# A minibinder for a Rogunavirinae VRR-NUC domain-containing protein

Target sequence: MVKVFHDKTSTDKAKEVVHQINSIAWVRHNHPEIFAFHVKNEGLKSIGTAMKDKQEGVIKGVSDILLIGPNGFAAIELKRAIKSDSKVSKEQKEFLEKVSETGGYAAICYGFEMFKLAIADYLSNSTNC

Starting binder sequence: QRNYSFLELLYMAAQLISTAKTGEEYETATLNIKLLAMYQVRGDRRRLREVGREVVRLWRALQ

Folding the sequences together gives this model.
Amino acid sequence: MVKVFHDKTSTDKAKEVVHQINSIAWVRHNHPEIFAFHVKNEGLKSIGTAMKDKQEGVIKGVSDILLIGPNGFAAIELKRAIKSDSKVSKEQKEFLEKVSETGGYAAICYGFEMFKLAIADYLSNSTNC
Amino acid sequence: QRNYSFLELLYMAAQLISTAKTGEEYETATLNIKLLAMYQVRGDRRRLREVGREVVRLWRALQ
Repeated sequence: MVKVFHDKTSTDKAKEVVHQINSIAWVRHNHPEIFAFHVKNEGLKSIGTAMKDKQEGVIKGVSDILLIGPNGFAAIELKRAIKSDSKVSKEQKEFLEKVSETGGYAAICYGFEMFKLAIADYLSNSTNC
Repeated sequence: QRNYSFLELLYMAAQLISTAKTGEEYETATLNIKLLAMYQVRGDRRRLREVGREVVRLWRALQ
């Protein structure tokens, strides 16, 4: 099941990149047992080969925050805190569903405060024996 | 030649990000991480092994 973390009362207008920077810095500082990485393609410019275009299509929807920790692989789609300020694409939802179906942890987090809750949830739920 | 697990391959690819010296190396490493993740969750073992071999080749060149 893809988990959703959202504070409906939030008024935080920070851009997504601020939440991403804060989340990566926070998890690396507070949870050294987690190896988290922010993987953002700088854009394969449309100069390229058919191979690069095909590979860009393959990775469509992969979450920009991936991690490995005590409970295995996780993918986290991090969005702005106010839900109406952003959208989760069909491809992003499909990727997260596949992560969950294959035994990984999958979450959508609306803002940095929700990312912290998702990390706590990831660490506290040891259904991976 | 050892078969590496998905998690081992991800660790190797992440090390390639942290040691990247050029934008091209960085873009290649980030692309490989996303390909590993997608092929893993699709169950595409052949393509996962193909990307994994490239990740291992690059990682070994750092050693």

The target was a VRR-NUC domain-containing protein from Rogunavirinae, or possibly one domain of it, and the binder was a helical protein of 63 residues. The site was largely hydrophobic. The binder's first helix lay against target strand residues Phe35, Phe37, Ile68 and Phe73. Its second helix covered target loop residues Val39 and Val62 and two helical patches, one containing Gln55, Val58 and Ile59, the other Phe95, Lys98 and Val99.

Each variant was made by mutating the best binder so far, called the template. All structures and binding effects were computed rather than measured, and may be mistaken.

## Ala37→Val

Binder Ala37, in the second helix, rested against target Phe95. With valine in its place, predicted binding was about the same, and the mutation was not kept. The larger side chain also reached target Phe73, suggesting that there was room for two more methyl groups but little to gain from them.

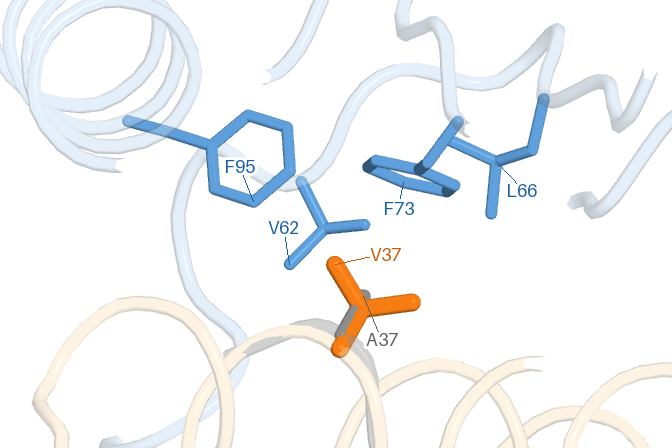
Ala37→Val, with the old side chain in gray, the new one in orange, and target Val62, Leu66, Phe73 and Phe95 in blue. The close-ups each come from a single predicted structure, whose polar contacts are dashed; some don't hold up in repeat predictions, and the text doesn't count them.

## Arg42→Gln

Arg42, in the binder's second helix, held a positive charge close to that of target Lys98. The glutamine variant was predicted to bind no better or worse, so arginine stayed. Glutamine only grazed the lysine. Any repulsion it relieved was probably weak, as is common between flexible charged side chains in water.

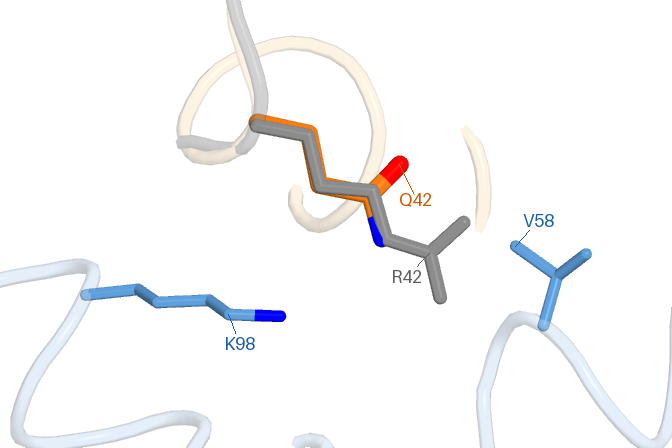
Arg42→Gln beside target Val58 and Lys98.

## Gln15→Arg, Ser18→Glu and Gln40→Tyr

These mutations replaced binder Gln15 and Ser18 in the first helix and Gln40 in the second, none of which had a lasting contact with the target. The variant was predicted to bind better and became the template.

Glu18 formed a salt bridge with target Arg28 and lay against target Phe35, while Arg15 brushed that same ring and Tyr40 just reached target Thr102. Elsewhere, binder Ile17, Glu27 and Leu31 gained contacts with target Val39, Leu44 and Ile47, respectively. Longer side chains may have extended the rim of the interface, but the gain could not be assigned to any one mutation.

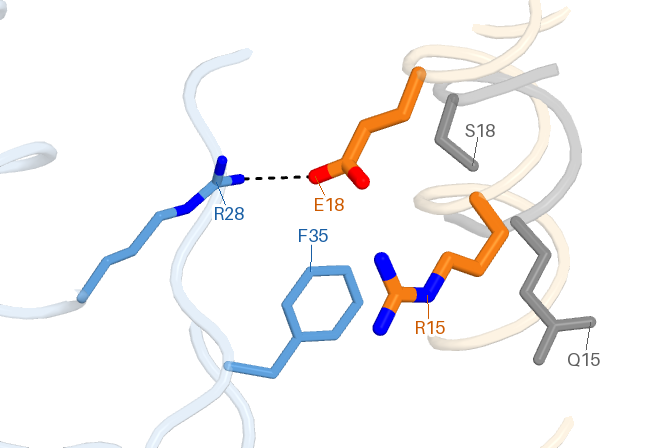
Ser18→Glu and Gln15→Arg with target Arg28 and Phe35.

## Lys34→Met

From the binder's second helix, Lys34 lay against target Val39, Ile59 and Val62, donated a hydrogen bond to the Val39 backbone and formed a salt bridge with target Asp64. The methionine variant was predicted to bind far worse and was discarded.

It could not be placed on the target with confidence. Methionine resembles the hydrocarbon stem of lysine but lacks its ammonium group, so the polar tip was probably what fixed this helix against the target loop.

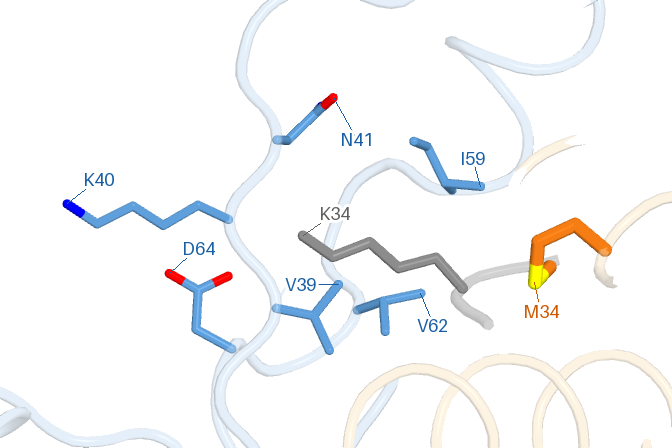
Lys34→Met, laid onto the template's pose, among target residues including Val39, Ile59, Val62 and Asp64.

## Phe6→Val, Leu10→Tyr and Val41→Asn

In the binder's first helix, Phe6 touched target Phe73, and Leu10 touched target Phe37, Ile68 and Phe73. In the second, Val41 met target Phe95, Lys98 and Val99. Changing all three made predicted binding far worse, and the template stood.

No reliable arrangement of the complex emerged. A smaller residue at 6, a bulkier one at 10 and a polar one at 41 could each have disturbed hydrophobic packing.

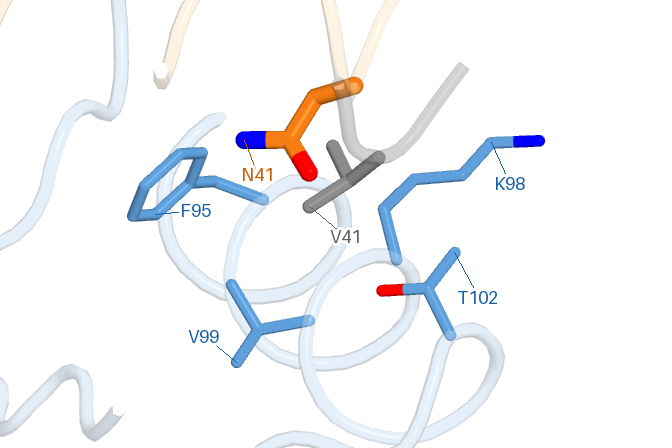
Val41→Asn with target Phe95, Lys98, Val99 and Thr102.

## Leu10→Val, Arg15→Tyr and Thr30→Met

Binder Leu10 spanned target Phe37, Ile68 and Phe73, Arg15 grazed target Phe35, and Thr30, in the second helix, rested on target Val39. This combination was predicted to bind far worse and was dropped.

Val10 no longer reached target Phe73, Tyr15 found no stable partner, and Met30 stayed on target Val39. Binder Tyr11 picked up target Ile68, while binder Ile17 lost target Val39. Shortening residue 10 plausibly loosened the packing over the strands, although its effect was not isolated.

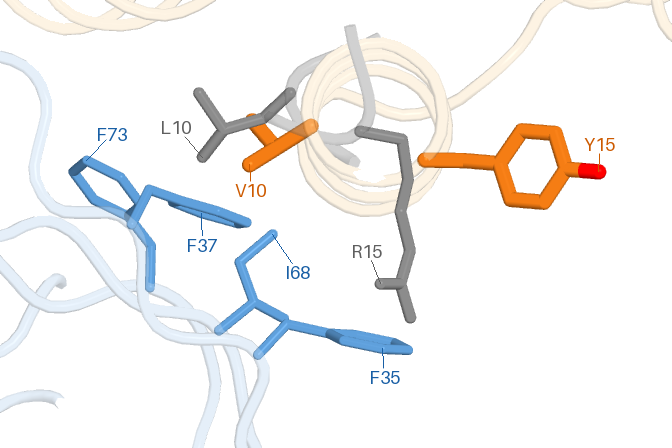
Leu10→Val and Arg15→Tyr with target Phe35, Phe37, Ile68 and Phe73.

## Leu31→Val

Leu31, in the binder's second helix, contacted target Leu44, Ile47, Gln55 and Ile59. Shortening it to valine left predicted binding essentially unchanged, and leucine was retained. Valine kept only faint contact with target Gln55 and Ile59, so the leucine's broad reach apparently contributed little.

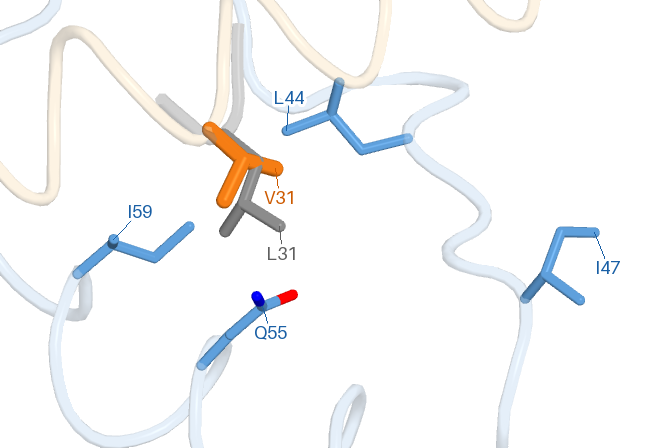
Leu31→Val among target Leu44, Ile47, Gln55 and Ile59.

## Tyr26→Asn

Early in the second helix, binder Tyr26 made a glancing contact with target Lys40. The asparagine variant was predicted to bind about as well and was not adopted. Asn26 had no persistent contact with the target, which suggested that the ring was dispensable in this template.

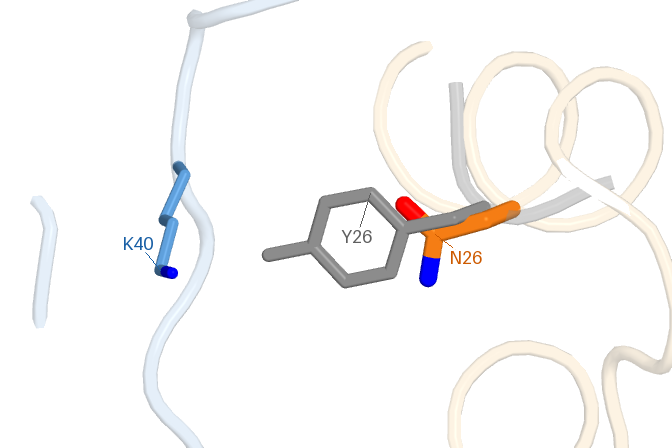
Tyr26→Asn near target Lys40.

## Glu18→Gln

Binder Glu18 paired with target Arg28 and leaned on target Phe35. Replacing its carboxylate with an amide made no clear difference to predicted binding, and glutamate remained. Gln18 lost the salt bridge but preserved the contact with the ring, implying that the charge pair was worth little by itself.

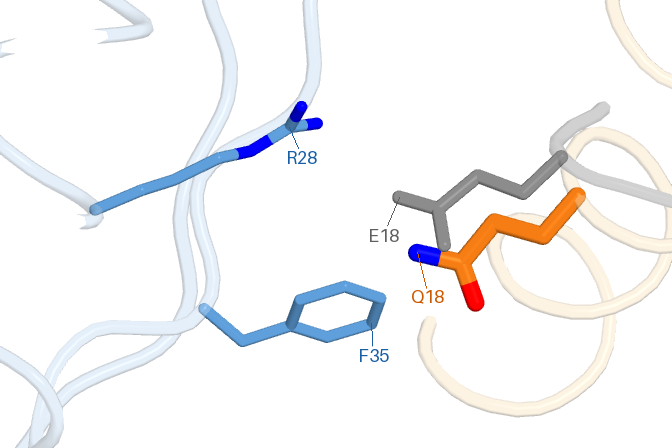
Glu18→Gln with target Arg28 and Phe35.

## Thr28→His

Thr28, in the binder's second helix, was hydrogen-bonded to target Ser46. With histidine there, predicted binding was comparable, and the template was unchanged. The bond gave way to a light touch on target Ile47. Water can often replace such a bond to a loop, which may explain the tolerance.

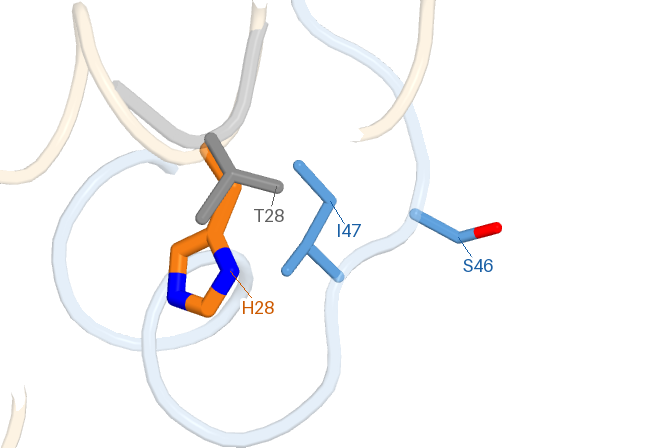
Thr28→His beside target Ser46 and Ile47.

## Val41→Leu

Binder Val41 sat against the target helix bearing Phe95, Lys98 and Val99. Leucine, one carbon larger, gave a variant predicted to bind far worse, which was rejected.

Leu41 kept those neighbors and added target Thr102, but binder Ile17 lost target Val39 and binder Glu18 lost its bridge to target Arg28. Both losses had been tolerated in other variants, so the contacts alone did not explain the decline. The longer side chain may have wedged the binder out of its best fit.

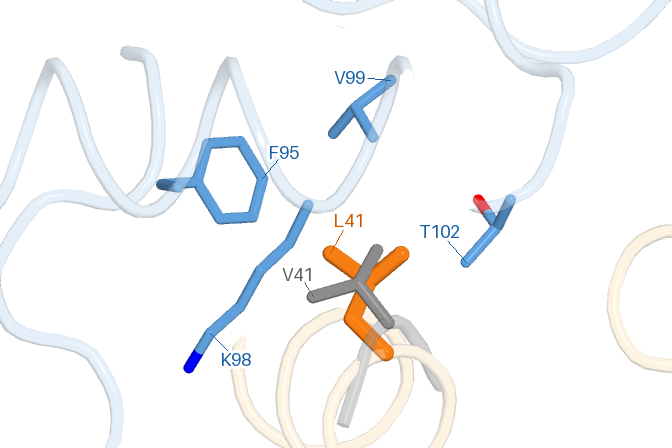
Val41→Leu against target Phe95, Lys98, Val99 and Thr102.

## Glu18→Ile, Leu35→Ile and Arg42→Lys

Binder Glu18 engaged target Arg28 and Phe35. In the second helix, Leu35 lay across target Gln55, Val58 and Ile59, and Arg42 stood near target Lys98. Predicted binding was far worse with the three mutations, and none was kept.

Ile18 retained only target Phe35, Lys42 skimmed target Val58, and Ile35 exchanged the leucine's partners for target Ala50. Binder Leu10 also lost target Phe37. Since positions 18 and 42 had each tolerated glutamine, the β-branched shape of Ile35 was a plausible but unproven cause.

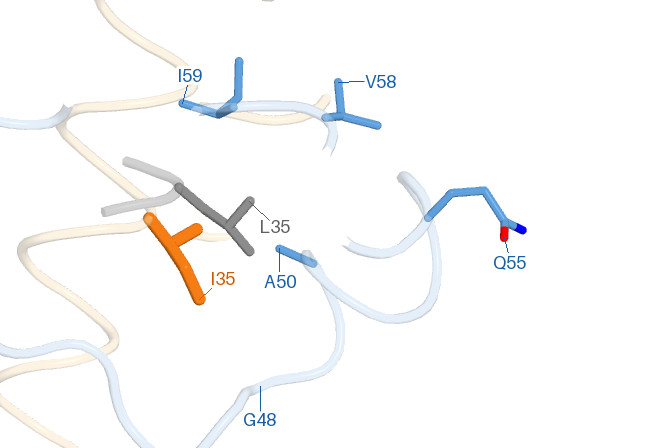
Leu35→Ile with target Gly48, Ala50, Gln55, Val58 and Ile59.

## Val41→Tyr

Tyrosine replaced binder Val41 where it met target Phe95, Lys98 and Val99. The result was predicted to bind far worse, so valine stayed. The model gave no trustworthy placement for this variant. Together with the leucine result, this suggested a space too shallow for side chains larger than valine.

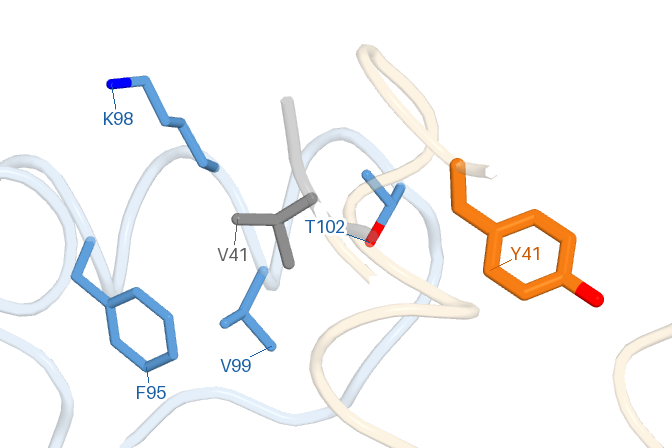
Val41→Tyr, laid onto the template's pose, with target Phe95, Lys98, Val99 and Thr102.

## Ala14→Gly

The methyl group of binder Ala14, in the first helix, pressed on target Phe35 and Phe37. Without it the binder was predicted to bind better, and the glycine variant became the template.

Gly14 scarcely touched either ring, and binder Leu7, Ile17 and Leu31 lost contacts with target Ile68, Val39 and Ile47, respectively. These changes did not account for the gain. Glycine usually destabilizes a helix, but here it may have relieved crowding against the aromatic rings.

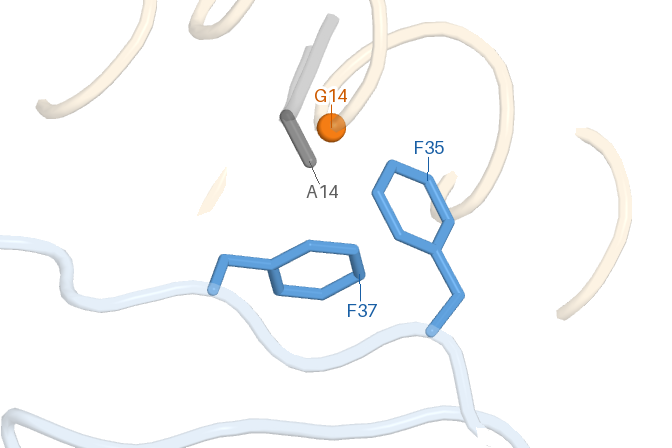
Ala14→Gly facing target Phe35 and Phe37.

## Arg42→Glu

In this template, binder Arg42 lay against target Lys98. Reversing its charge had little effect on predicted binding, and the mutation was not carried forward. Glu42 did form a salt bridge with the lysine, but the cost of stripping water from both charges may have offset their attraction.

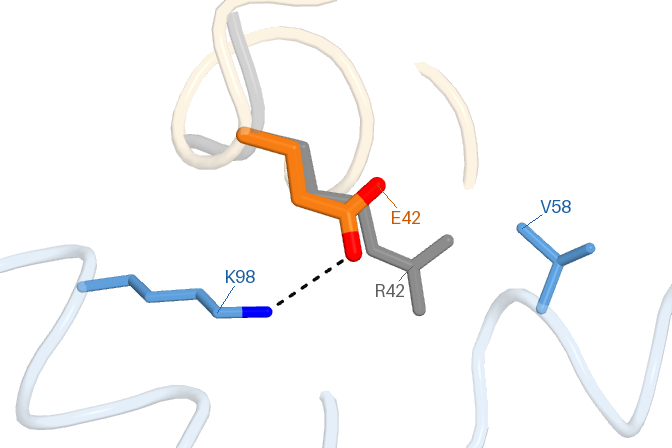
Arg42→Glu beside target Val58 and Lys98.

## Tyr40→Leu

Binder Tyr40 made only marginal contact with target Thr102. The leucine variant was predicted to bind worse, and tyrosine was kept. Leu40 had no regular partner on the target. The ring's greater reach may have mattered, although so slight a contact was an incomplete explanation.

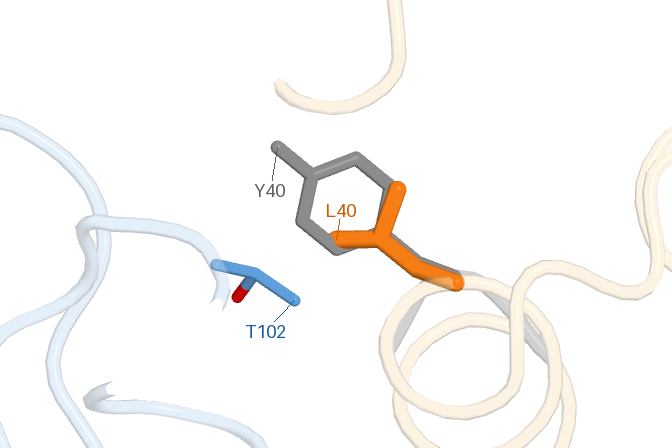
Tyr40→Leu near target Thr102.

## Ile33→Ala

Ile33, in the binder's second helix, bore on target Phe37 and Val39. Trimming it to alanine produced a variant predicted to bind better, which became the template.

Ala33 lightly touched target Phe37, Val39 and Leu66. Binder Leu7 regained target Ile68 and binder Ile17 reached target Phe37, while binder Lys34 lost its salt bridge to target Asp64. Removing bulk may have let the first helix settle onto the strands, and the salt bridge was apparently not essential.

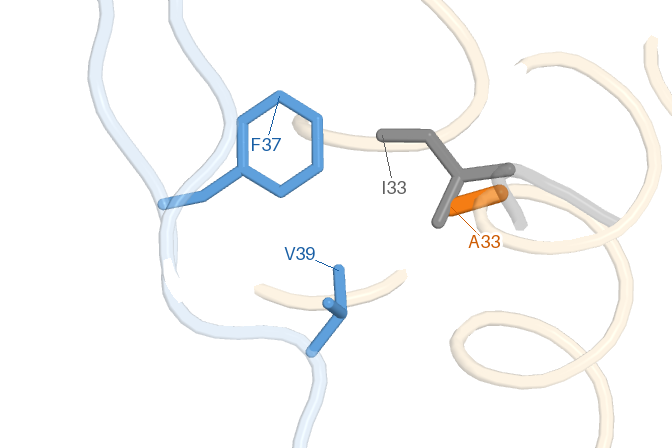
Ile33→Ala facing target Phe37 and Val39.

## Phe6→Met, Ile17→Ala and Ala37→Leu

Binder Phe6, Ile17 and Ala37 each touched a target ring: Phe73, Phe37 and Phe95, respectively. Mutated together, they gave far worse predicted binding, and the template was retained.

Met6 and Ala17 fell out of steady contact, whereas Leu37 met target Leu66, Phe73 and Phe95. Binder Val41 lost target Phe95, and binder Lys34 recovered its bridge to target Asp64. Lost packing along the first helix, crowding by leucine, or both could have been responsible.

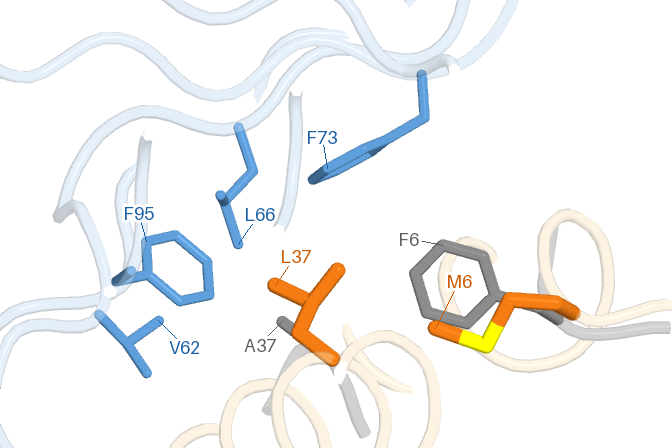
Ala37→Leu and Phe6→Met with target Val62, Leu66, Phe73 and Phe95.

## Phe6→Ala, Leu10→Asp and Val41→Leu

Binder Phe6 and Leu10 shared target Phe73, with Leu10 also covering target Phe37 and Ile68. Binder Val41 contacted target Phe95, Lys98, Val99 and Thr102. The variant was predicted to bind far worse and was set aside.

The modelled binder sat differently on the target. Ala6 grazed target Leu44, Asp10 met target Gly43 and Leu44 and hydrogen-bonded to the latter's backbone, and Leu41 moved to target Phe37, Ile47, Ile68 and Phe73. Leu41 had been unfavorable alone, and removing a ring while placing a charge on a hydrophobic patch probably further disfavored the original arrangement.

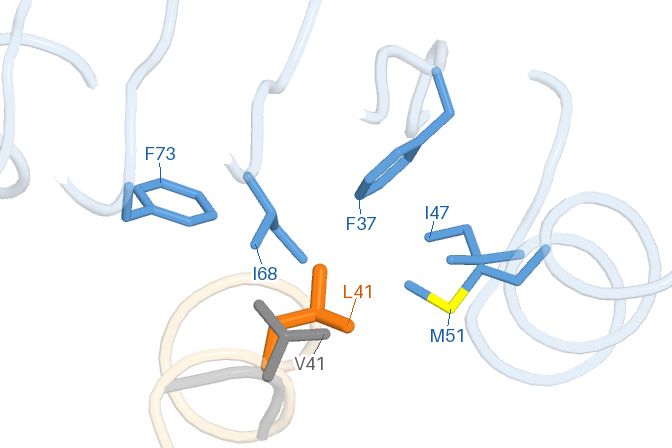
Val41→Leu, with the template laid onto the variant's pose, among target Phe37, Ile47, Met51, Ile68 and Phe73.

## The resulting design

The best design overall was the Ile33→Ala variant, which also carried Ala14→Gly, Gln15→Arg, Ser18→Glu and Gln40→Tyr. It was predicted to bind far better than the starting binder, and its interface was modelled with confidence.

Final binder sequence: QRNYSFLELLYMAGRLIETAKTGEEYETATLNAKLLAMYYVRGDRRRLREVGREVVRLWRALQ

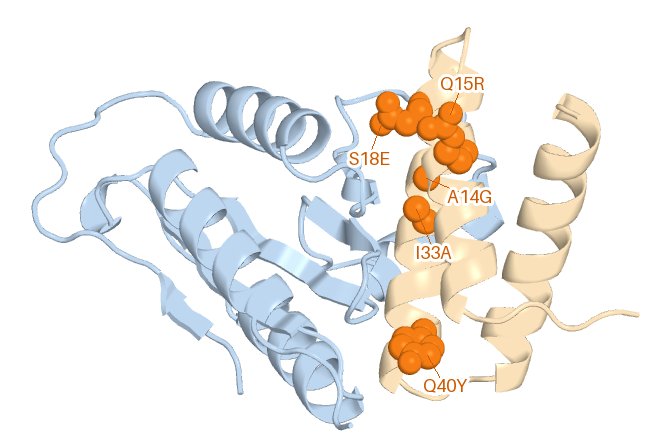
The final complex, with the target in pale blue, the binder in pale orange and the side chains that differ from the start as orange spheres.

## What the target wants from a binder

The predictions favored a closely fitted hydrophobic face with a polar anchor. Single mutations gave the clearest support to binder Lys34, which hydrogen-bonded to the backbone of target Val39, and to compact Val41 against the target helix around Phe95. Binder Phe6 and Leu10 over the target strands, and Leu35 on target Gln55, Val58 and Ile59, also appeared to need their hydrophobic shapes, although they were changed only in combinations.

Small residues were favored at binder positions 14 and 33, both facing target Phe37, and tyrosine was preferred to leucine at 40. Alanine or valine served at 37, and positions 26, 28 and 31 tolerated the substitutions tried. Salt bridges from binder positions 18 and 42 brought no clear predicted benefit.

The predictions argued against removing the polar tip of Lys34 or enlarging Val41 and, less directly, against shrinking or adding polarity to the Phe6 and Leu10 pair. Fit appeared to matter more than added contact, since two of the favorable mutations made side chains smaller.